# Shaping a minibinder to the helix and strands of prefoldin subunit 1

The site on probable prefoldin subunit 1 from Dictyostelium discoideum posed a problem of mixed chemistry. Across its helices, strands and loops, hydrophobic side chains lay beside charged and polar ones, and a binder had to cover them without paying too much for stripping water from polar groups.

Target sequence: MEILDKQAFFETREKLYTLSRSLNIIKQRIQIAENDRKKCLITINELESLSSETKTYKAVGKMFVISPMTSLKTELKQQVQKDEEDVKGLINQSKYIDAQITDTERSLNELVRKK

The starting design, a minibinder of 69 residues in four helices: MTREEARERFLREPRENGTLDDLRAAILMALLAQGNEEEVRQALRPMRGMSKEELQAELRRVAEAMFRQ

Predicted starting complex, target first:
């Protein structure tokens, strides 16, 4: 394998490394949002099983404040919706970065002589 | 309100004046505030079979972990 233009090869390789790091960060953010969504869904399900008279609390900074169960369910459902929207946006970003990686890999291949 | 006062109120009210469901709710809210999805699943699975005393101990454990952060 021969490198036909060493400066161009170096620059293209550095672009590929940058794109790969960006893709990994996006995948990590997707996983975080999915885990939060699942946690919220589990919590909603458990709240549904409690009596309507149950006293519920919400964490506010370092304190717990009493908050109506219906309000907590609403907030959790809104968070689930936000997490779903975040995941969709992040997946779209990952597809864009994947396309750039593919193009960059093609450019890198053109800078070397196959044998 | 101080961290210790918040912890005491959070622990005391369900323990002294709460039903089993109040204790389960307190544990659930503490886990939501700090736990990851797997920690929540692991804690919730046995909670339905716990006695009041066991739930009080679990609440104390989870609250102490939260307030150390």
């Amino acid at each position: 394998m021969e490198i036909l233009d060493k400066q161009a090869f170096f620059e293209t390789r550095e672009k590929l490394y940058t794109l790969s790091r960006s893709l990994n960060i996006i995948k990590q953010r997707i996983q975080i949002a999915e885990n939060d969504r699942k946690k919220c869904l589990i919590t909603i399900n458990e709240l549904e099983s409690l009596s309507s008279e149950t006293k519920t609390y919400k964490a506010v900074g370092k304190m717990f404040v009493i908050s109506p169960m219906t309000s907590l369910k609403t907030e959790l459902k809104q968070q689930v919706q936000k997490d779903e929207e975040d995941v969709k946006g992040l997946i779209n970003q990952s597809k864009y970065i994947d396309a750039q990686i593919t193009d960059t890999e093609r450019s890198l291949n053109e800078l070397v002589r196959k044998k | 309100m101080t961290r210790e006062e918040a912890r005491e109120r959070f622990l005391r009210e369900p323990r002294e004046n709460g039903t089993l469901d109040d204790l389960r709710a307190a544990i659930l809210m503490a886990l939501l505030a700090q736990g990851n999805e797997e920690e929540v699943r692991q804690a919730l699975r046995p909670m339905r079979g716990m006695s009041k005393e066991e739930l009080q101990a679990e609440l104390r454990r989870v609250a102490e972990a939260m307030f150390r952060q």

All structures and outcomes described here were predicted by a model, and none was measured in an experiment. Each variant was made from the incumbent, the best design up to that point, and compared with it.

## Facing the target's helix

The first variant changed L to V at position 44, in binder helix 3, and the modelled interaction got stronger. Both side chains rested against target E46, but binder V40 now also reached target I42. The shorter valine may have let the helices settle together more closely. This variant became the incumbent.

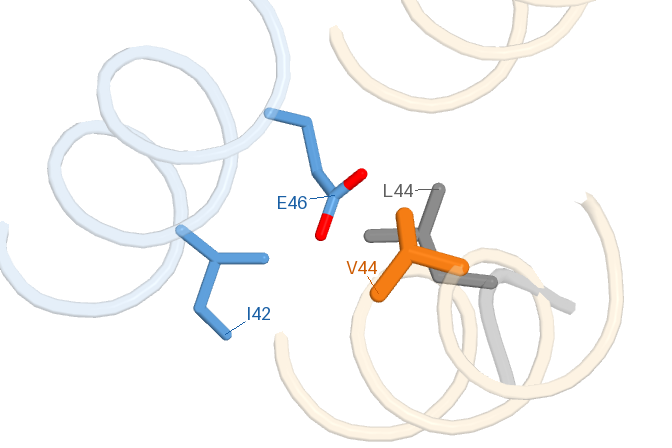
L to V at position 44 beside target I42 and E46, with the old side chain gray, the new one orange and target residues blue. These views use one predicted model apiece and draw its polar contacts as dashes; some don't hold up in repeat predictions, and the text doesn't count them.

Next came R to Q at position 12, P to M at position 14 and E to L at position 37, which together made the modelled interaction far stronger. In binder helix 1, position 12 had no stable contact before or after, and position 14 still only grazed target Y57. In helix 3, leucine kept glutamate's contacts with target K38 and K39 and added N35. Lysine's long hydrocarbon stem can suit a nonpolar neighbor, although this comparison could not credit any single mutation. All three were carried forward.

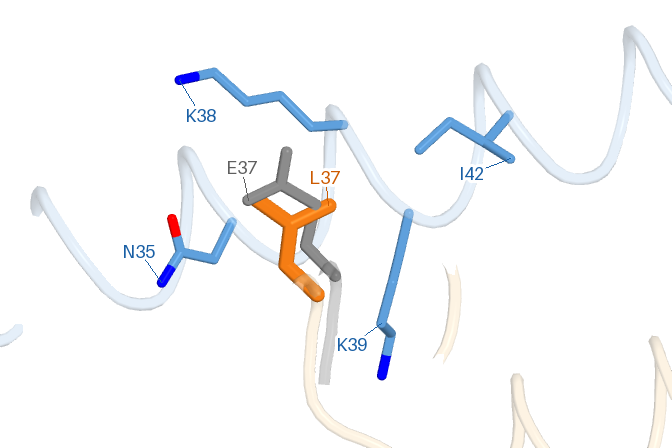
E to L at position 37, with target N35, K38, K39 and I42.

## Around the rim

Changing Q to W at position 69, the binder's last residue, left the modelled interaction about the same. A hydrogen bond from its backbone to target K62 disappeared, and tryptophan found no lasting partner. New contacts elsewhere may have offset the loss. The incumbent stayed.

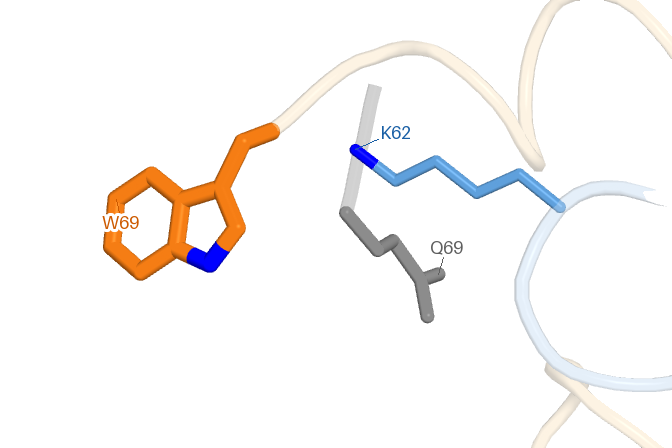
Q to W at position 69, with target K62.

With R to M at position 41, in helix 3, the predicted strength again held level. Methionine removed a positive charge near target K38 but only brushed target I42, and binder L32 lost its backbone hydrogen bond to target K39. Relieving an apparent repulsion brought no net gain, and the mutation was dropped.

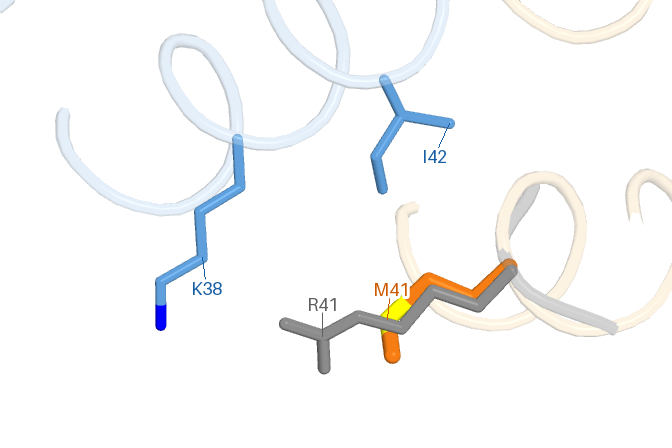
R to M at position 41, with target K38 and I42.

## Helix 1 and the target's strands

The mutation of A to L at position 6 made little difference to the modelled interaction. Leucine packed against target M63, which alanine had scarcely reached, but binder V40, V44 and A63 each lost a contact. The local gain seemed to be cancelled elsewhere, so alanine remained.

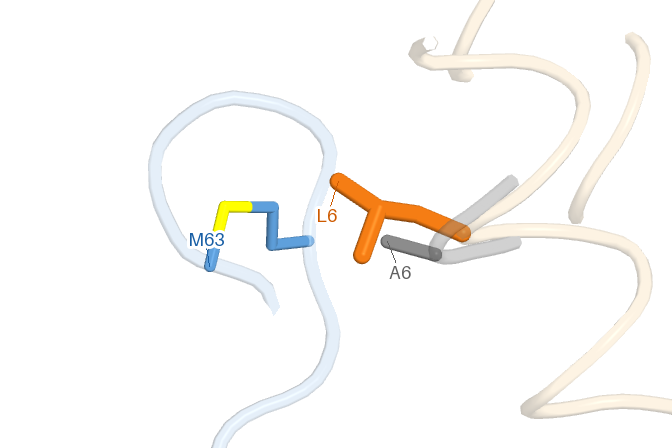
A to L at position 6, with target M63.

After F to L at position 10, the modelled interaction got weaker. Leucine still touched target Y57 and F64, yet binder L28 lost target T43 and L47, and binder A30 lost target F64. A flat ring probably fitted this aromatic pair better and helped hold helix 2 in place. Phenylalanine was retained.

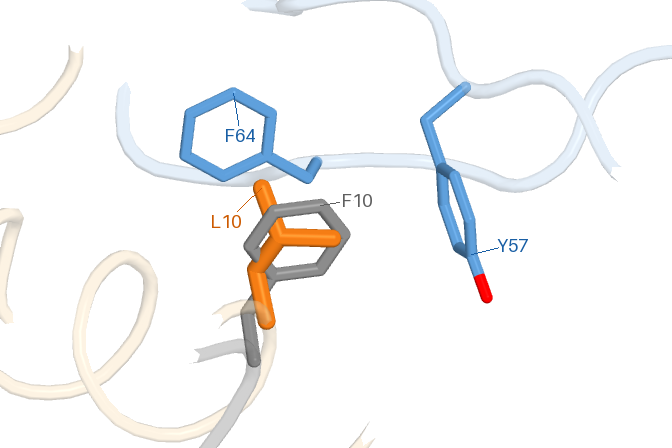
F to L at position 10, with target Y57 and F64.

## Helix 3 and the target's turn

Mutating L to Q at position 37 weakened the modelled interaction. Glutamine touched target K38 and K39 but missed N35, as the original glutamate had, and the backbone hydrogen bond from binder G35 to target K39 was lost. This isolated change suggested that leucine's nonpolar surface mattered here, and the incumbent kept it.

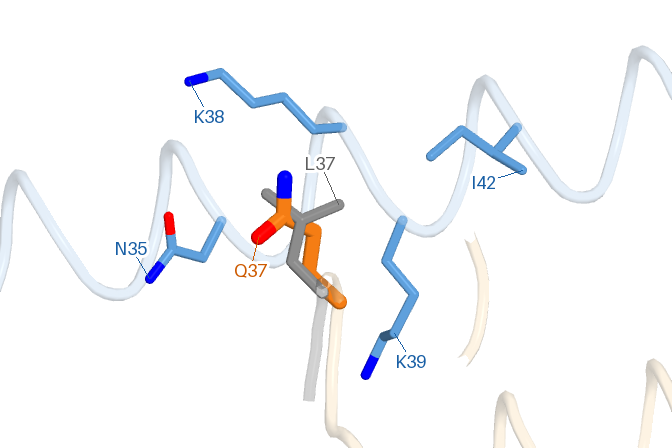
L to Q at position 37, with target N35, K38, K39 and I42.

A variant combining A to Y at position 33, L to M at position 37 and M to Y at position 66 also gave a weaker modelled interaction. Binder Y33, in helix 2, sat more fully on target A59, and binder M37 added target I42. In helix 4, binder Y66 kept methionine's partners and hydrogen bonded to the backbone of target V60, K62 and M63. Against these gains, binder M29 lost target Y57 and binder G35 lost its hydrogen bond. The contacts did not reveal which mutation was costly, and none was kept.

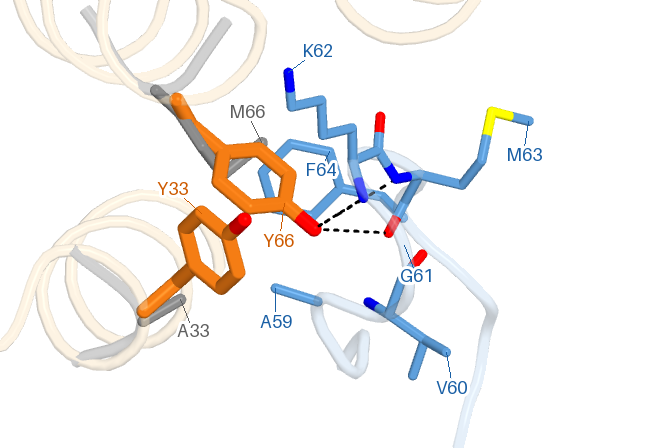
M to Y at position 66 and A to Y at position 33, with target residues A59 through F64.

The change of V to R at position 44 made the predicted interaction weaker. Arginine formed a salt bridge with target E46 and reached I42, but binder L32 lost its backbone bond to target K39 and binder L37 lost target N35. Exposed salt bridges often yield little because both charges are already well hydrated. As with leucine earlier, the longer side chain may have hindered the fit, and valine stayed.

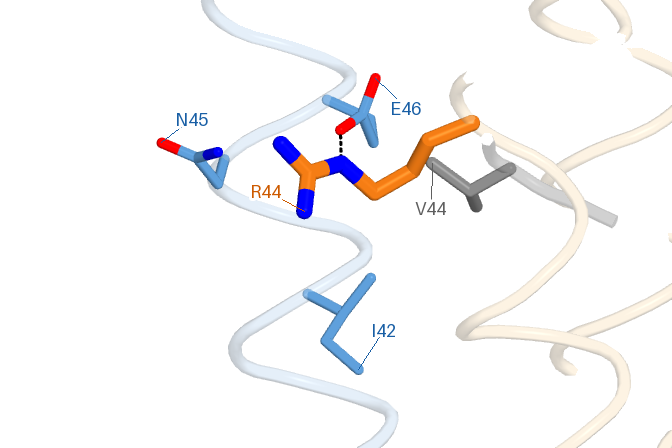
V to R at position 44, with target I42, N45 and E46.

## Helix 2 and its neighbors

For L to N at position 32, in helix 2, the modelled interaction grew stronger. Leucine had lain against target K39 and L76. Asparagine gave up that packing, kept the backbone hydrogen bond to K39, and both touched and hydrogen bonded to target T43. Giving the threonine hydroxyl a partner plausibly outweighed the lost hydrophobic contact. This variant became the incumbent.

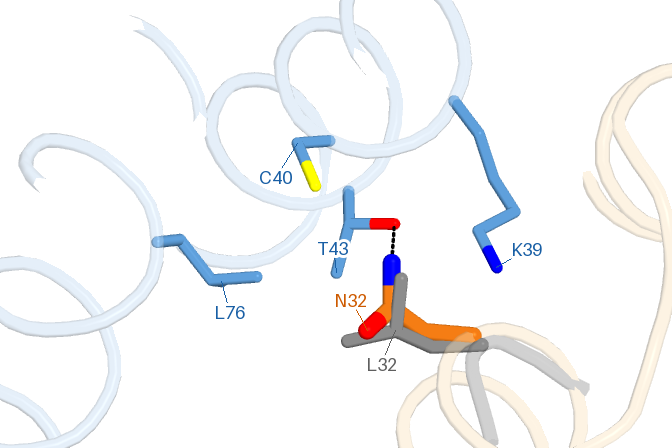
L to N at position 32, with target K39, C40, T43 and L76.

Together, M to Y at position 14, D to W at position 22 and M to L at position 29 left the modelled interaction far weaker. Binder M14 had by now settled against target Y57, whereas tyrosine made no stable contact. Tryptophan touched target K55 and Y57 but gave up aspartate's salt bridge to K55 and hydrogen bond to its backbone. Binder L29 kept target L47 and L72 and added T56. The lost polar pairing was a plausible cause, though it was not isolated. The incumbent stood.

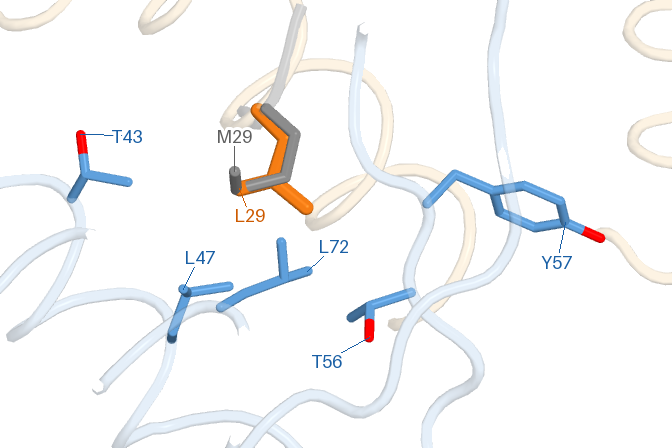
M to L at position 29, with target T43, L47, T56, Y57 and L72.

The next variant carried A to V at position 25, N to T at position 32 and Q to Y at position 34, and its modelled interaction was weaker. Valine packed against target L47, L50 and T56, where alanine had made only glancing contacts. Threonine preserved asparagine's bonds, and tyrosine gained hydrogen bonds to the backbone of target G61 and K62. However, binder D21 lost target S51 and T54. Added bulk may have shifted helix 2, but the local contacts did not explain the decline. The variant was discarded.

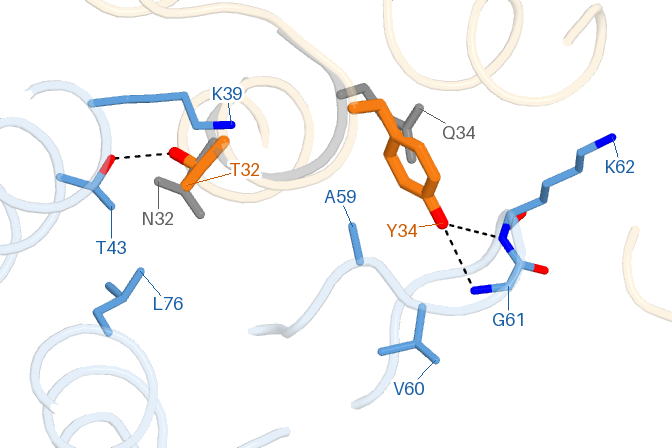
N to T at position 32 and Q to Y at position 34, with target K39, T43, A59 through K62, and L76.

Combining D to Y at position 22, V to N at position 40 and V to H at position 44 greatly weakened the modelled interaction. Tyrosine spread over target T54, K55 and T56, again sacrificing aspartate's bonds to K55. Asparagine traded valine's packing against target K39 and I42 for a hydrogen bond to T43, and histidine added one to target E46. Binder L28 also lost target T43 and L47. Aspartate 22 had now been replaced in both large setbacks, which implicated it without proving the case. None of these mutations was adopted.

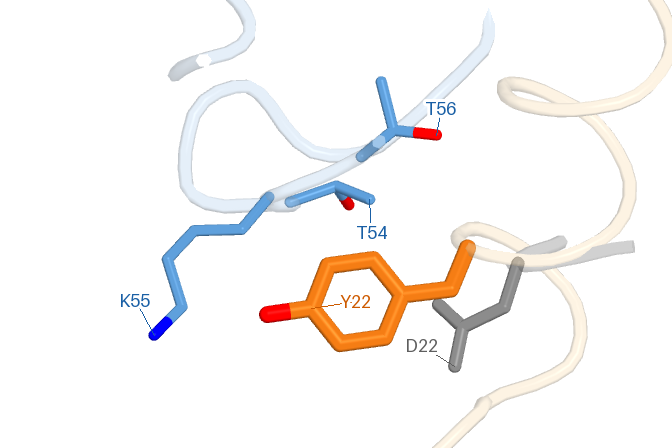
D to Y at position 22, with target T54, K55 and T56.

In neighboring helix 1, R to M at position 7 left the predicted strength essentially unchanged. Arginine had lacked a stable partner, and methionine reached target F64, but binder M14 lost target Y57 and binder V40 lost target I42. The exchange appeared even, and the incumbent remained.

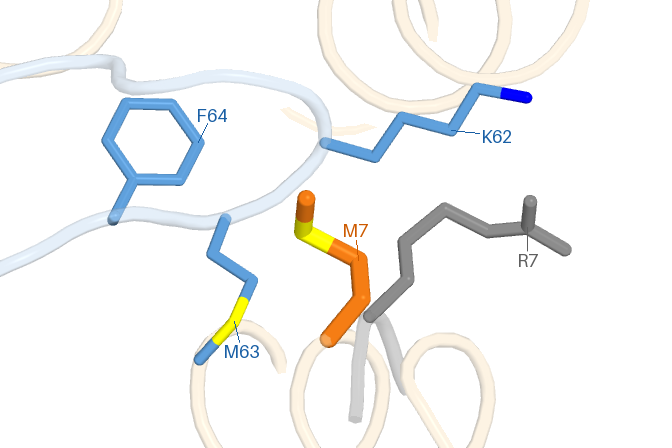
R to M at position 7, with target K62, M63 and F64.

## The whole interface

The best design carried Q12, M14, N32, L37 and V44 as its changes from the start. Its modelled interaction was far stronger than the starting design's, and its interface was predicted with confidence.

Final sequence: MTREEARERFLQEMRENGTLDDLRAAILMALNAQGNLEEVRQAVRPMRGMSKEELQAELRRVAEAMFRQ

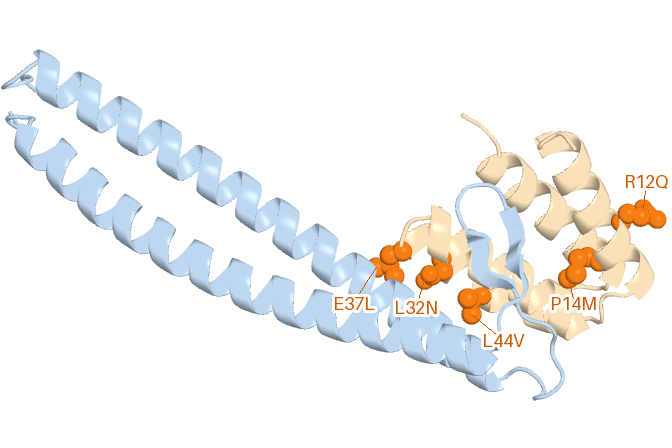
The final complex, with the target pale blue, the binder pale orange and side chains that differ from the start as orange spheres.

Along the target's helix, the predictions favored nonpolar binder side chains of modest size: leucine at 37 against target N35, K38 and K39, and valine at 44 beside target E46. They preferred an aromatic ring at 10 against target Y57 and F64. Binder L28, M29, V40 and M66 supplied further packing, though none was tested alone.

The favored polar residues had specific partners: asparagine at 32 for target T43 and, less certainly, aspartate at 22 for target K55. The predictions argued against a polar side chain at 37, a long one at 44 and combinations that put a bulky aromatic at 22. They gave no reward for new contacts at positions 6 and 7 that came at the expense of existing ones.